Q: The target is the addiction module toxin RelE from an unclassified Bacteroides: MIRRIIFHKHHFLEFYQNLDSEVQEKIEYVFYIIRNSEIIPSKFFKSLEGAEGLYEIRIQFSNNIFRIFCFFDEDHIVILLHGLQKKSQKLLKKEIIKAAYLRQEYYREKGIKKS

The starting antibody Fv, with heavy (HC) and light (LC) chains each numbered sequentially, is: VH: EVQLVQSGAEVKKPGASVKVSCKASGYTSTLYALYWVRQAPGQGLEWIGEIVFLFEQINFNEKFKSRATLTVDTSTSTAYLELSSLRSEDTAVYYCARAGPPNYWGQGTLVTVSS VL: DIQMTQSPSSLSASVGDRVTITCKASQNVDELLAWFQQKPGKAPKGLIYSADNLPSGVPSRFSGSGSGTDFTLTISSLQPEDFATYYCQQYYDYPVTFGQGTKVEIK

The two are predicted to dock like this:
Amino acid sequence: MIRRIIFHKHHFLEFYQNLDSEVQEKIEYVFYIIRNSEIIPSKFFKSLEGAEGLYEIRIQFSNNIFRIFCFFDEDHIVILLHGLQKKSQKLLKKEIIKAAYLRQEYYREKGIKKS
Amino acid sequence: EVQLVQSGAEVKKPGASVKVSCKASGYTSTLYALYWVRQAPGQGLEWIGEIVFLFEQINFNEKFKSRATLTVDTSTSTAYLELSSLRSEDTAVYYCARAGPPNYWGQGTLVTVSS
Amino acid sequence: DIQMTQSPSSLSASVGDRVTITCKASQNVDELLAWFQQKPGKAPKGLIYSADNLPSGVPSRFSGSGSGTDFTLTISSLQPEDFATYYCQQYYDYPVTFGQGTKVEIK
């Protein structure tokens, strides 16, 4: 295992529990690759344009693309939030803004625990 | 069908430790939060902590953090709660539960702490 | 810690009555709220998750609503098997917390 994946609260897990089992299995496979591969294939993992330091994990299943917003904290990948299937740029911007807010919350709380 | 089966009732003296097991069956996904919750006689529900199976991520209620240990054995699909330095006020029924839908609960394990 | 306050603490009702139980969070919990039913001597049973989602196998007379801080569980027509204690739970922030419970008794 090269990287840890951690979840910031229950936002992603709430989304995940509602997915069909086939989609869940695909996400677990991609998470396994991210945790264990020196190089993450770009089809699963891309930086977000216009959102410095944020990344998306991309899961394609049938005609759907599931997106998971995350960032790096040291050797950890912190899972913040899911994105719905890409339907509109307005919805995408809203999800990215929420992900950025959650990252700020993560660091704020990490600073409190450290002190 | 998802099922959580817990170990049997325990009687302990103050200062001892107890280890309660929770065996999961019928799950197709290994990514979920498993809660530990207790209920003292005639009282409400109190969250002890959680473990996210796939990622070894643990969160505690601060009240229990110094005395509680959460572990999993993935080969047997079994989770464990160990509670040390037992006091009489730790007398309760201890439950494991899978958070989120469907929300499944074990049958409970009565732990009685008496001198 | 986010405190969850249920109202009422207890109520008496007859079979067929519409029952409403409220749960108020001390801070925003979005939709990350669940409802549980517990009968004496039994483990709690999940009724509602994500504030208003009803899992398969839960009778349709149960419904949930709300978001943020104010949430409601409704039983549209109370049945004999619905006499129990009901708990809300927020799972938005740590620690996960429960309401104090609402006991629904036969009138």

A: Every structure and outcome here comes from computed predictions, not from measurements.

Q: LC Y94 rests against target K9 and H10. Tell me if LC Y94T compromises binding.

A: Yes, predicted binding is compromised, so the starting design remains the reference. Threonine only grazes target H10, and LC L32 and Y91 lose their packing there, although LC D93 gains some against target K9. Threonine is probably too short to replace the ring.

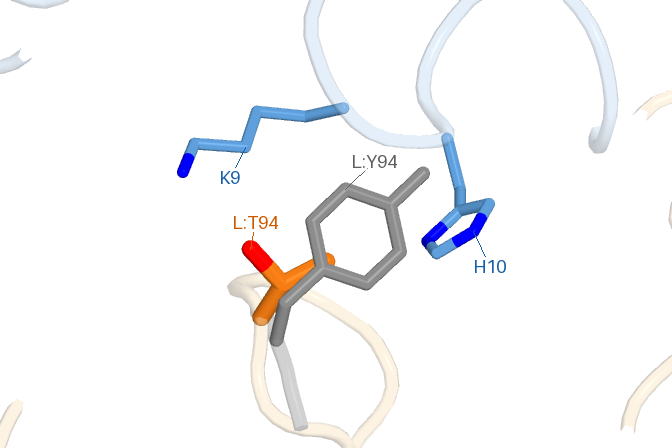
LC Y94T beside target K9 and H10, with the old side chain gray, the new one orange and target residues blue. Dashes in these pictures mark polar contacts in a single prediction; the text goes by what most predictions agree on, which may be fewer bonds.

Q: LC D30 forms a salt bridge with target K98, and LC S50 hydrogen-bonds to target E14. Do LC D30F and S50A render the antibody less effective at binding?

A: Yes, it is predicted to be less effective. Phenylalanine lies against target K98 and Y101, while alanine hardly reaches target E14. New contacts here and elsewhere apparently fail to repay the lost polar bonds.

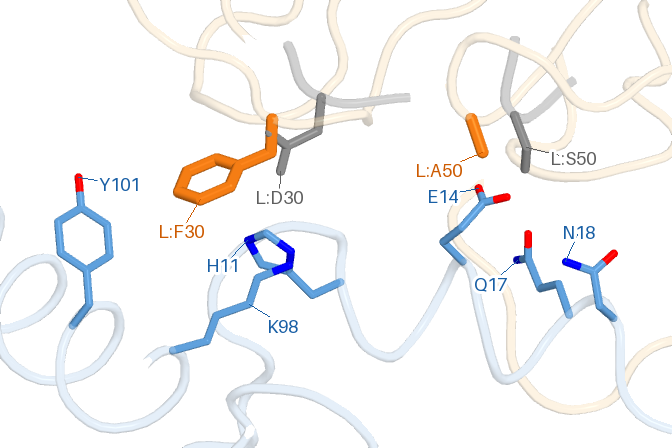
LC D30F and S50A with target H11, E14, Q17, N18, K98 and Y101.

Q: Could you check whether LC Y94R, replacing the ring against target K9 and H10, gives the target a stronger partner than the reference?

A: No, a far weaker one is predicted. No reliable bound arrangement emerges, so contacts cannot explain it. Repulsion between arginine and target K9 is one possibility.

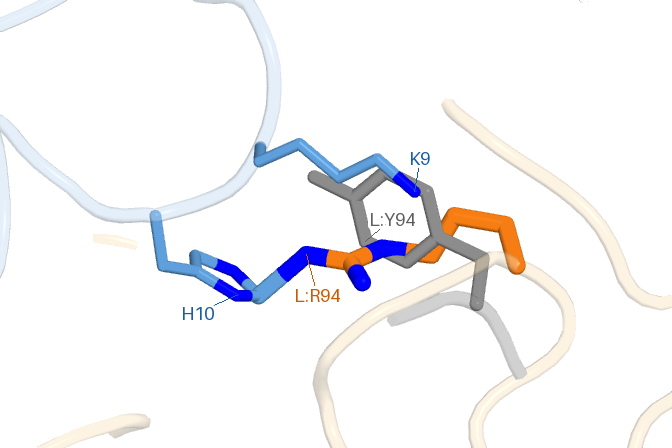
LC Y94R with target K9 and H10.

Q: HC S29 hydrogen-bonds to target Y16 and E28, and LC L32 touches target H10 and E14. Do HC S29F and LC L32I improve binding?

A: No, the predicted effect is roughly neutral, and the reference stays. Phenylalanine finds no lasting contact, and isoleucine keeps only target E14. HC L31 trades target F7, Y16 and F31 for S21 and Q24, so fresh contacts may offset the losses.

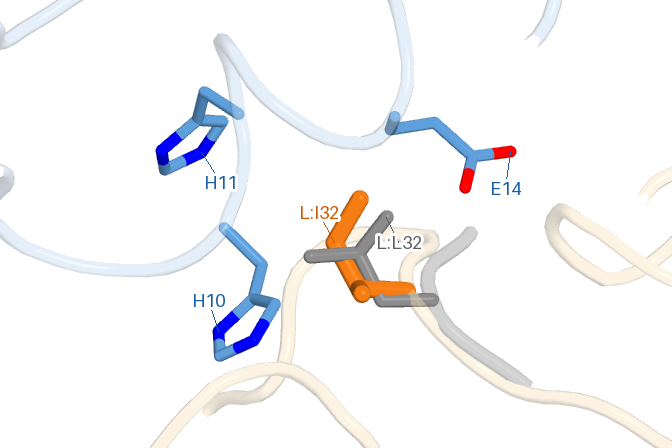
LC L32I with target H10, H11 and E14.

Q: HC F55 nestles among target I5, F7, F31 and R35, while LC Y94 meets target K9 and H10. Tell me if HC F55V with LC Y94Q compromises binding.

A: Yes, modelled binding suffers. Valine keeps target I5 and F7 and adds a backbone hydrogen bond to target R4. Glutamine merely brushes target H10, and LC L32 and Y91 again lose their packing there. That echoes the threonine candidate, though either mutation could be responsible.

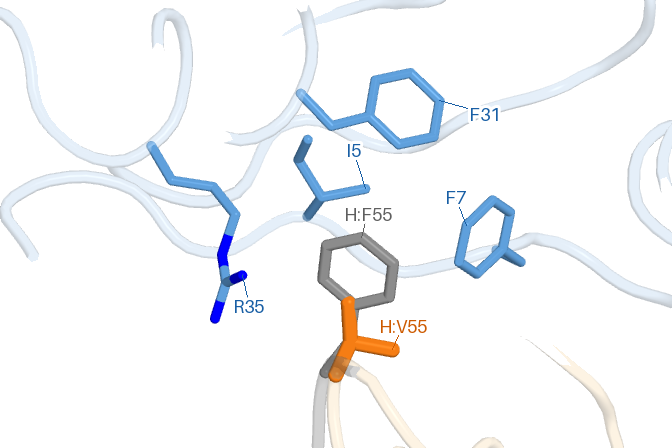
HC F55V with target I5, F7, F31 and R35.

Q: HC E50 touches and hydrogen-bonds to target H10, and HC G100 makes a backbone hydrogen bond to target Q17. Do HC E50Y and G100E make binding less effective?

A: Yes, less effective in the prediction. Both bonds disappear: tyrosine has no stable partner, and the new glutamate lies against target L13 and Q17. The LC D30 salt bridge to target K98 also goes. The larger side chains may disrupt well-placed polar contacts.

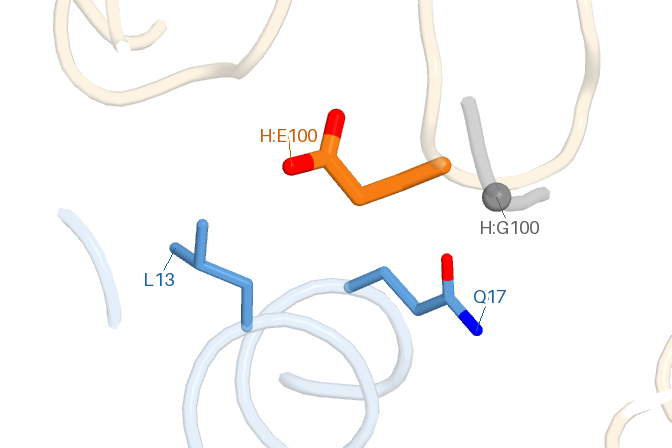
HC G100E with target L13 and Q17.

Q: HC T30 makes a backbone hydrogen bond to target E28, and LC L32 contacts target H10 and E14. Could you check whether HC T30K with LC L32F makes a stronger partner?

A: Yes, a stronger partner is predicted, and this candidate becomes the reference. Lysine keeps the backbone bond, and phenylalanine settles against target H10 and H11. A ring may suit those histidines, and a positive charge may suit target E28, but the contributions cannot be separated.

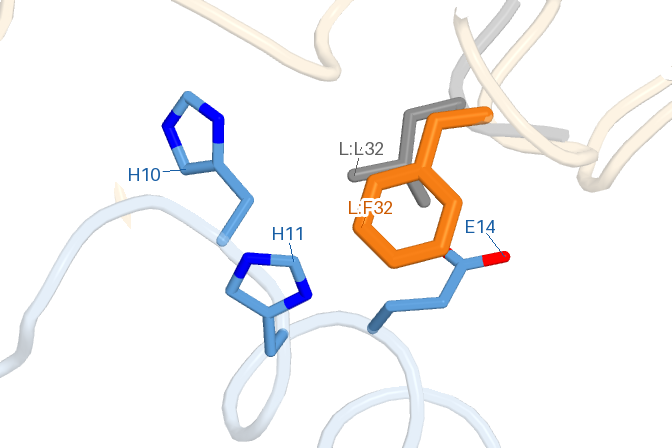
LC L32F with target H10, H11 and E14.

Q: HC Y32 skims target Q17, and HC A33 skims target L13 and Q17. Do HC Y32K and A33L improve binding?

A: No, computed binding is about the same, so neither is kept. Lysine makes no consistent contact and leucine just reaches target H10, while HC P101 gains packing against target Q17 and N18. Both mutated positions seem peripheral.

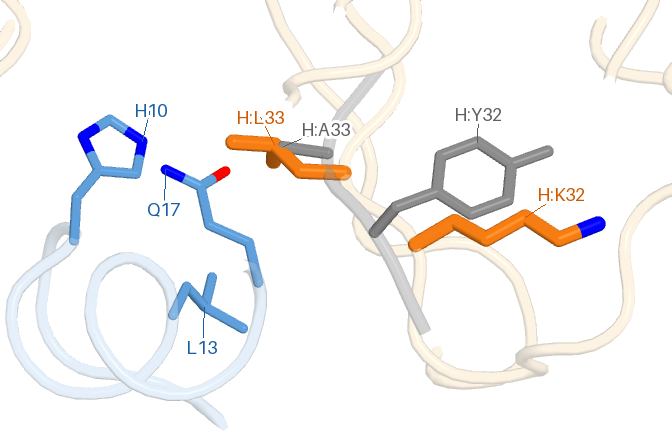
HC Y32K and A33L with target H10, L13 and Q17.

Q: LC E31 has no persistent contact with the target. Tell me if LC E31N compromises binding.

A: It doesn't; it strengthens predicted binding and joins the reference. Asparagine only grazes target E14, and HC L31 gains contact with target E28. These contacts explain little, but removing a negative charge near target E14 may ease repulsion.

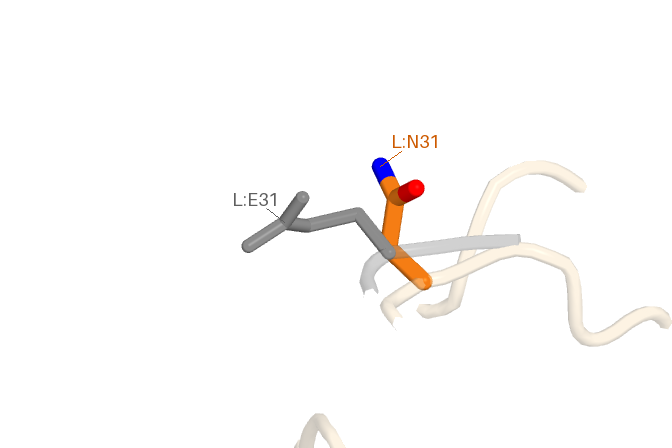
LC E31N, with no target residue close enough to be drawn.

Q: LC Y91 packs against and hydrogen-bonds to target H10 and E14. LC D93 forms a salt bridge with target K9, near the like charge of target E109. Do LC Y91E and D93Y render the antibody less effective?

A: Yes, far less effective, according to the prediction. The antibody shifts on the target, glutamate retains only the backbone bond to target H10, and tyrosine scarcely meets target K9. Losing the salt bridge and replacing a ring with an acid beside target E14 could both hurt.

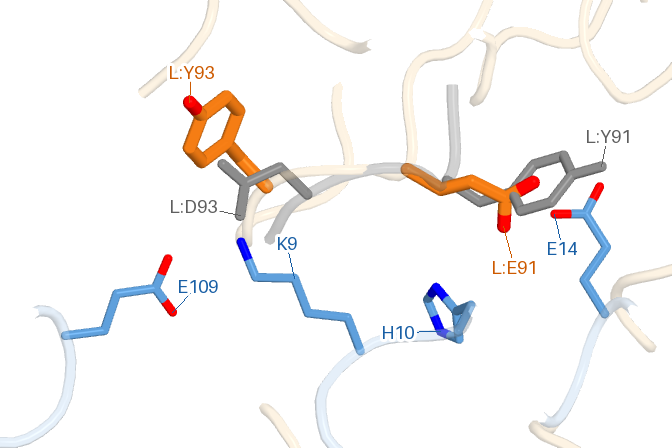
LC Y91E and D93Y with target K9, H10, E14 and E109.

Q: HC P101 leans on target Q17, and LC Y94 on target K9 and H10. Could you check whether HC P101Y with LC Y94F gives a stronger partner?

A: Yes, the modelled partner is stronger, and both mutations enter the reference. HC Y101 keeps the packing and adds a backbone hydrogen bond to target Q17, which LC Y49 now touches too. LC F94 still covers target K9 and H10, suggesting the hydroxyl is dispensable. Neither mutation can be credited alone.

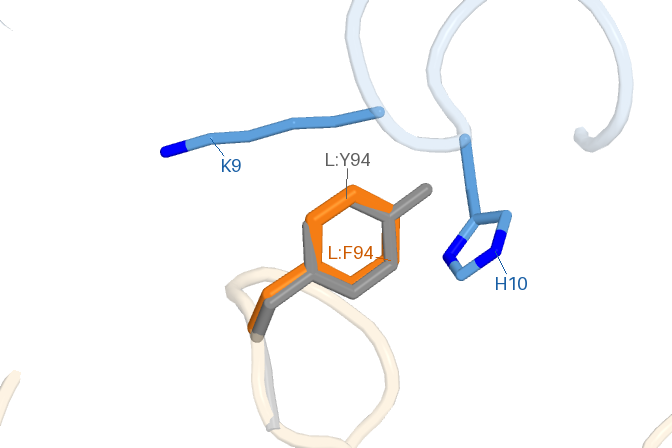
LC Y94F with target K9 and H10.

Q: HC L31 sits among target F7, Y16, E28 and F31, and LC F94 against target K9 and H10. Do HC L31I and LC F94I improve binding?

A: No, they make predicted binding much worse. HC I31 keeps the same neighbors, but LC I94 hardly reaches target H10. HC S29 also loses its bond to target E28, and HC Y101 its packing against target Q17. The missing ring is a likely cause, though altered branching at HC 31 may contribute.

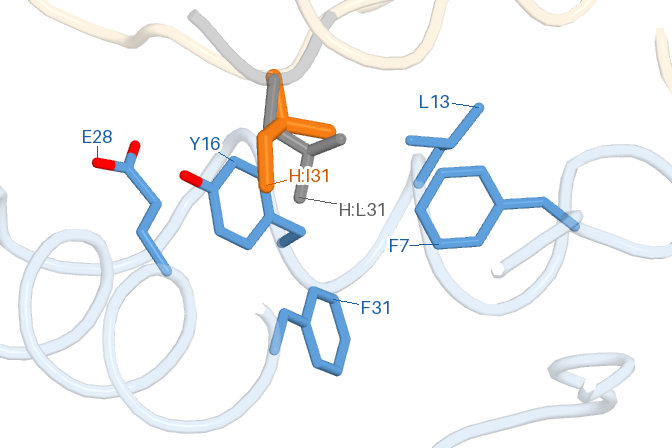
HC L31I with target F7, L13, Y16, E28 and F31.

Q: HC L54 brushes target E28 and R35, and HC F55 contacts target I5, F7, F31 and R35. Tell me if HC L54S and F55I compromise binding.

A: No, predicted binding is intact, though no better, so the reference stands. Serine has no lasting contact, and isoleucine keeps only target F7. Hydrophobic contact with that residue may be enough here.

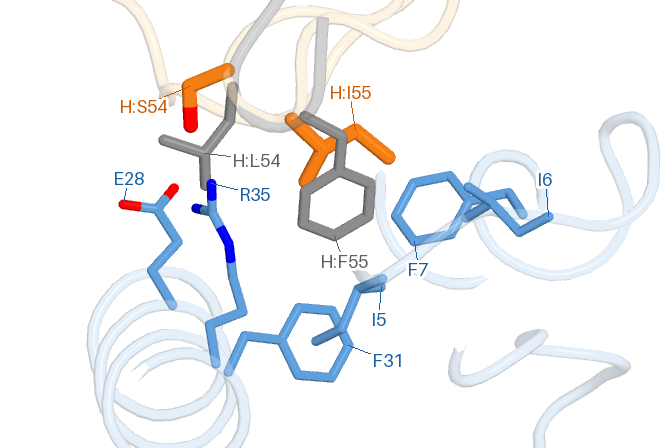
HC L54S and F55I with target I5, I6, F7, E28, F31 and R35.

Q: HC V52 touches target F7. Does HC V52F render the antibody less effective at binding?

A: Yes, it is expected to be less effective. Phenylalanine reaches target F7 and L13, while HC L31 gains target F12 and L13 but loses target F31. The extra bulk may push that neighbor out of a better fit.

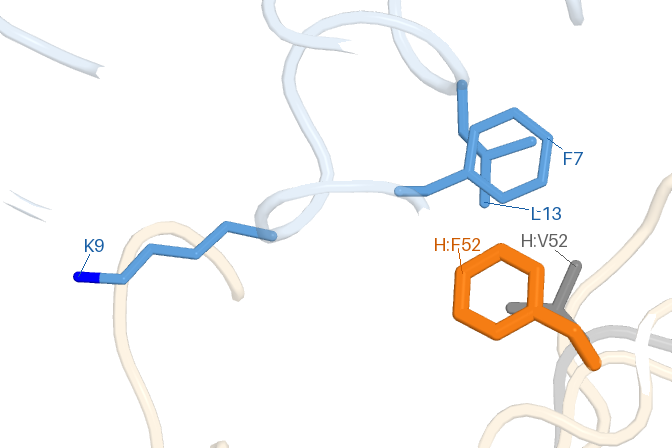
HC V52F with target F7, K9 and L13.

Q: In the current reference, LC F32 lies against target H10, H11 and E14. Could you check whether LC F32Y makes a stronger partner?

A: No, an equivalent one is predicted, and phenylalanine stays. Tyrosine keeps those contacts and hydrogen-bonds to target H11, but LC Y92 loses its packing there. The gain and loss may cancel.

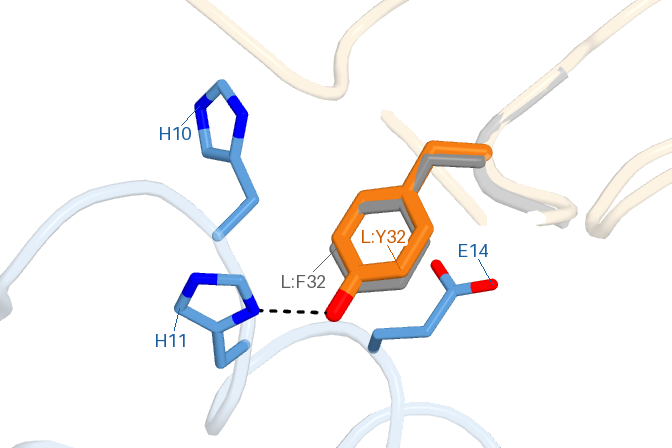
LC F32Y with target H10, H11 and E14.

Q: LC F94 covers target K9 and H10. Does LC F94D improve binding?

A: No, it worsens computed binding. Aspartate only skims target H10 and forms no salt bridge with target K9. LC Y91 and Y92 lose their packing against target H10 and H11, respectively, suggesting that the ring also supports its neighbors.

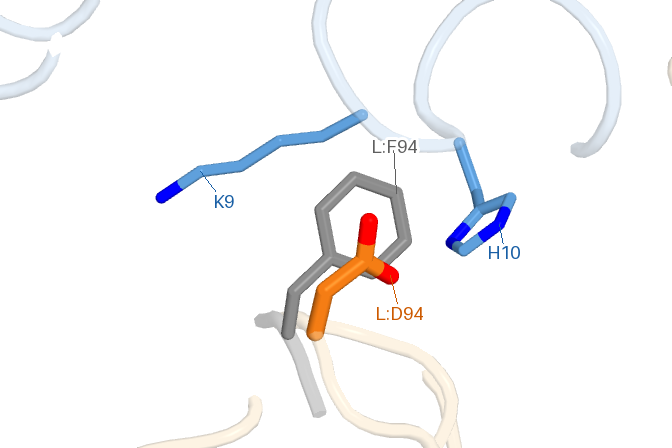
LC F94D with target K9 and H10.

Q: Which candidate is best overall?

A: The one carrying HC T30K and P101Y with LC E31N, L32F and Y94F. It has a confidently modelled interface and is predicted to bind far better than the start: VH: EVQLVQSGAEVKKPGASVKVSCKASGYTSKLYALYWVRQAPGQGLEWIGEIVFLFEQINFNEKFKSRATLTVDTSTSTAYLELSSLRSEDTAVYYCARAGYPNYWGQGTLVTVSS VL: DIQMTQSPSSLSASVGDRVTITCKASQNVDNFLAWFQQKPGKAPKGLIYSADNLPSGVPSRFSGSGSGTDFTLTISSLQPEDFATYYCQQYYDFPVTFGQGTKVEIK

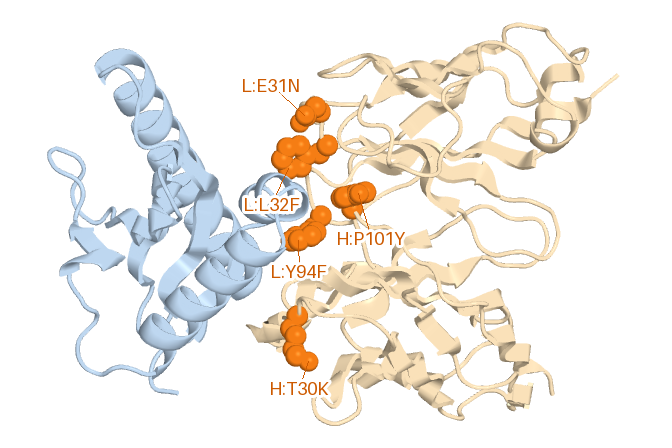
The whole final complex, with the target pale blue, the antibody pale orange and side chains that differ from the start as orange spheres.

Q: What does this target want from a binder?

A: The predictions favor aromatic rings around target K9, H10, H11 and E14: phenylalanine or tyrosine at LC 32 and 94, alongside LC Y91. The evidence is clearest at LC 94, where every candidate lacking a ring fares worse. They also favor neutral asparagine over glutamate at LC 31.

Around target F7, the favored side chains are hydrophobic: leucine at HC 31, compact valine at HC 52, and phenylalanine at HC 55, where isoleucine is tolerated alongside HC L54S.

The best candidate keeps polar links from HC E50 to target H10, LC S50 to target E14 and LC D93 to target K9, plus backbone bonds from HC K30 to target E28 and HC Y101 to target Q17. These positions change only in paired mutations, so their individual worth is uncertain.

The predictions argue against trading those links for bulk, putting a large ring at HC 52, placing acids near target E14, or giving up the ring at LC 94.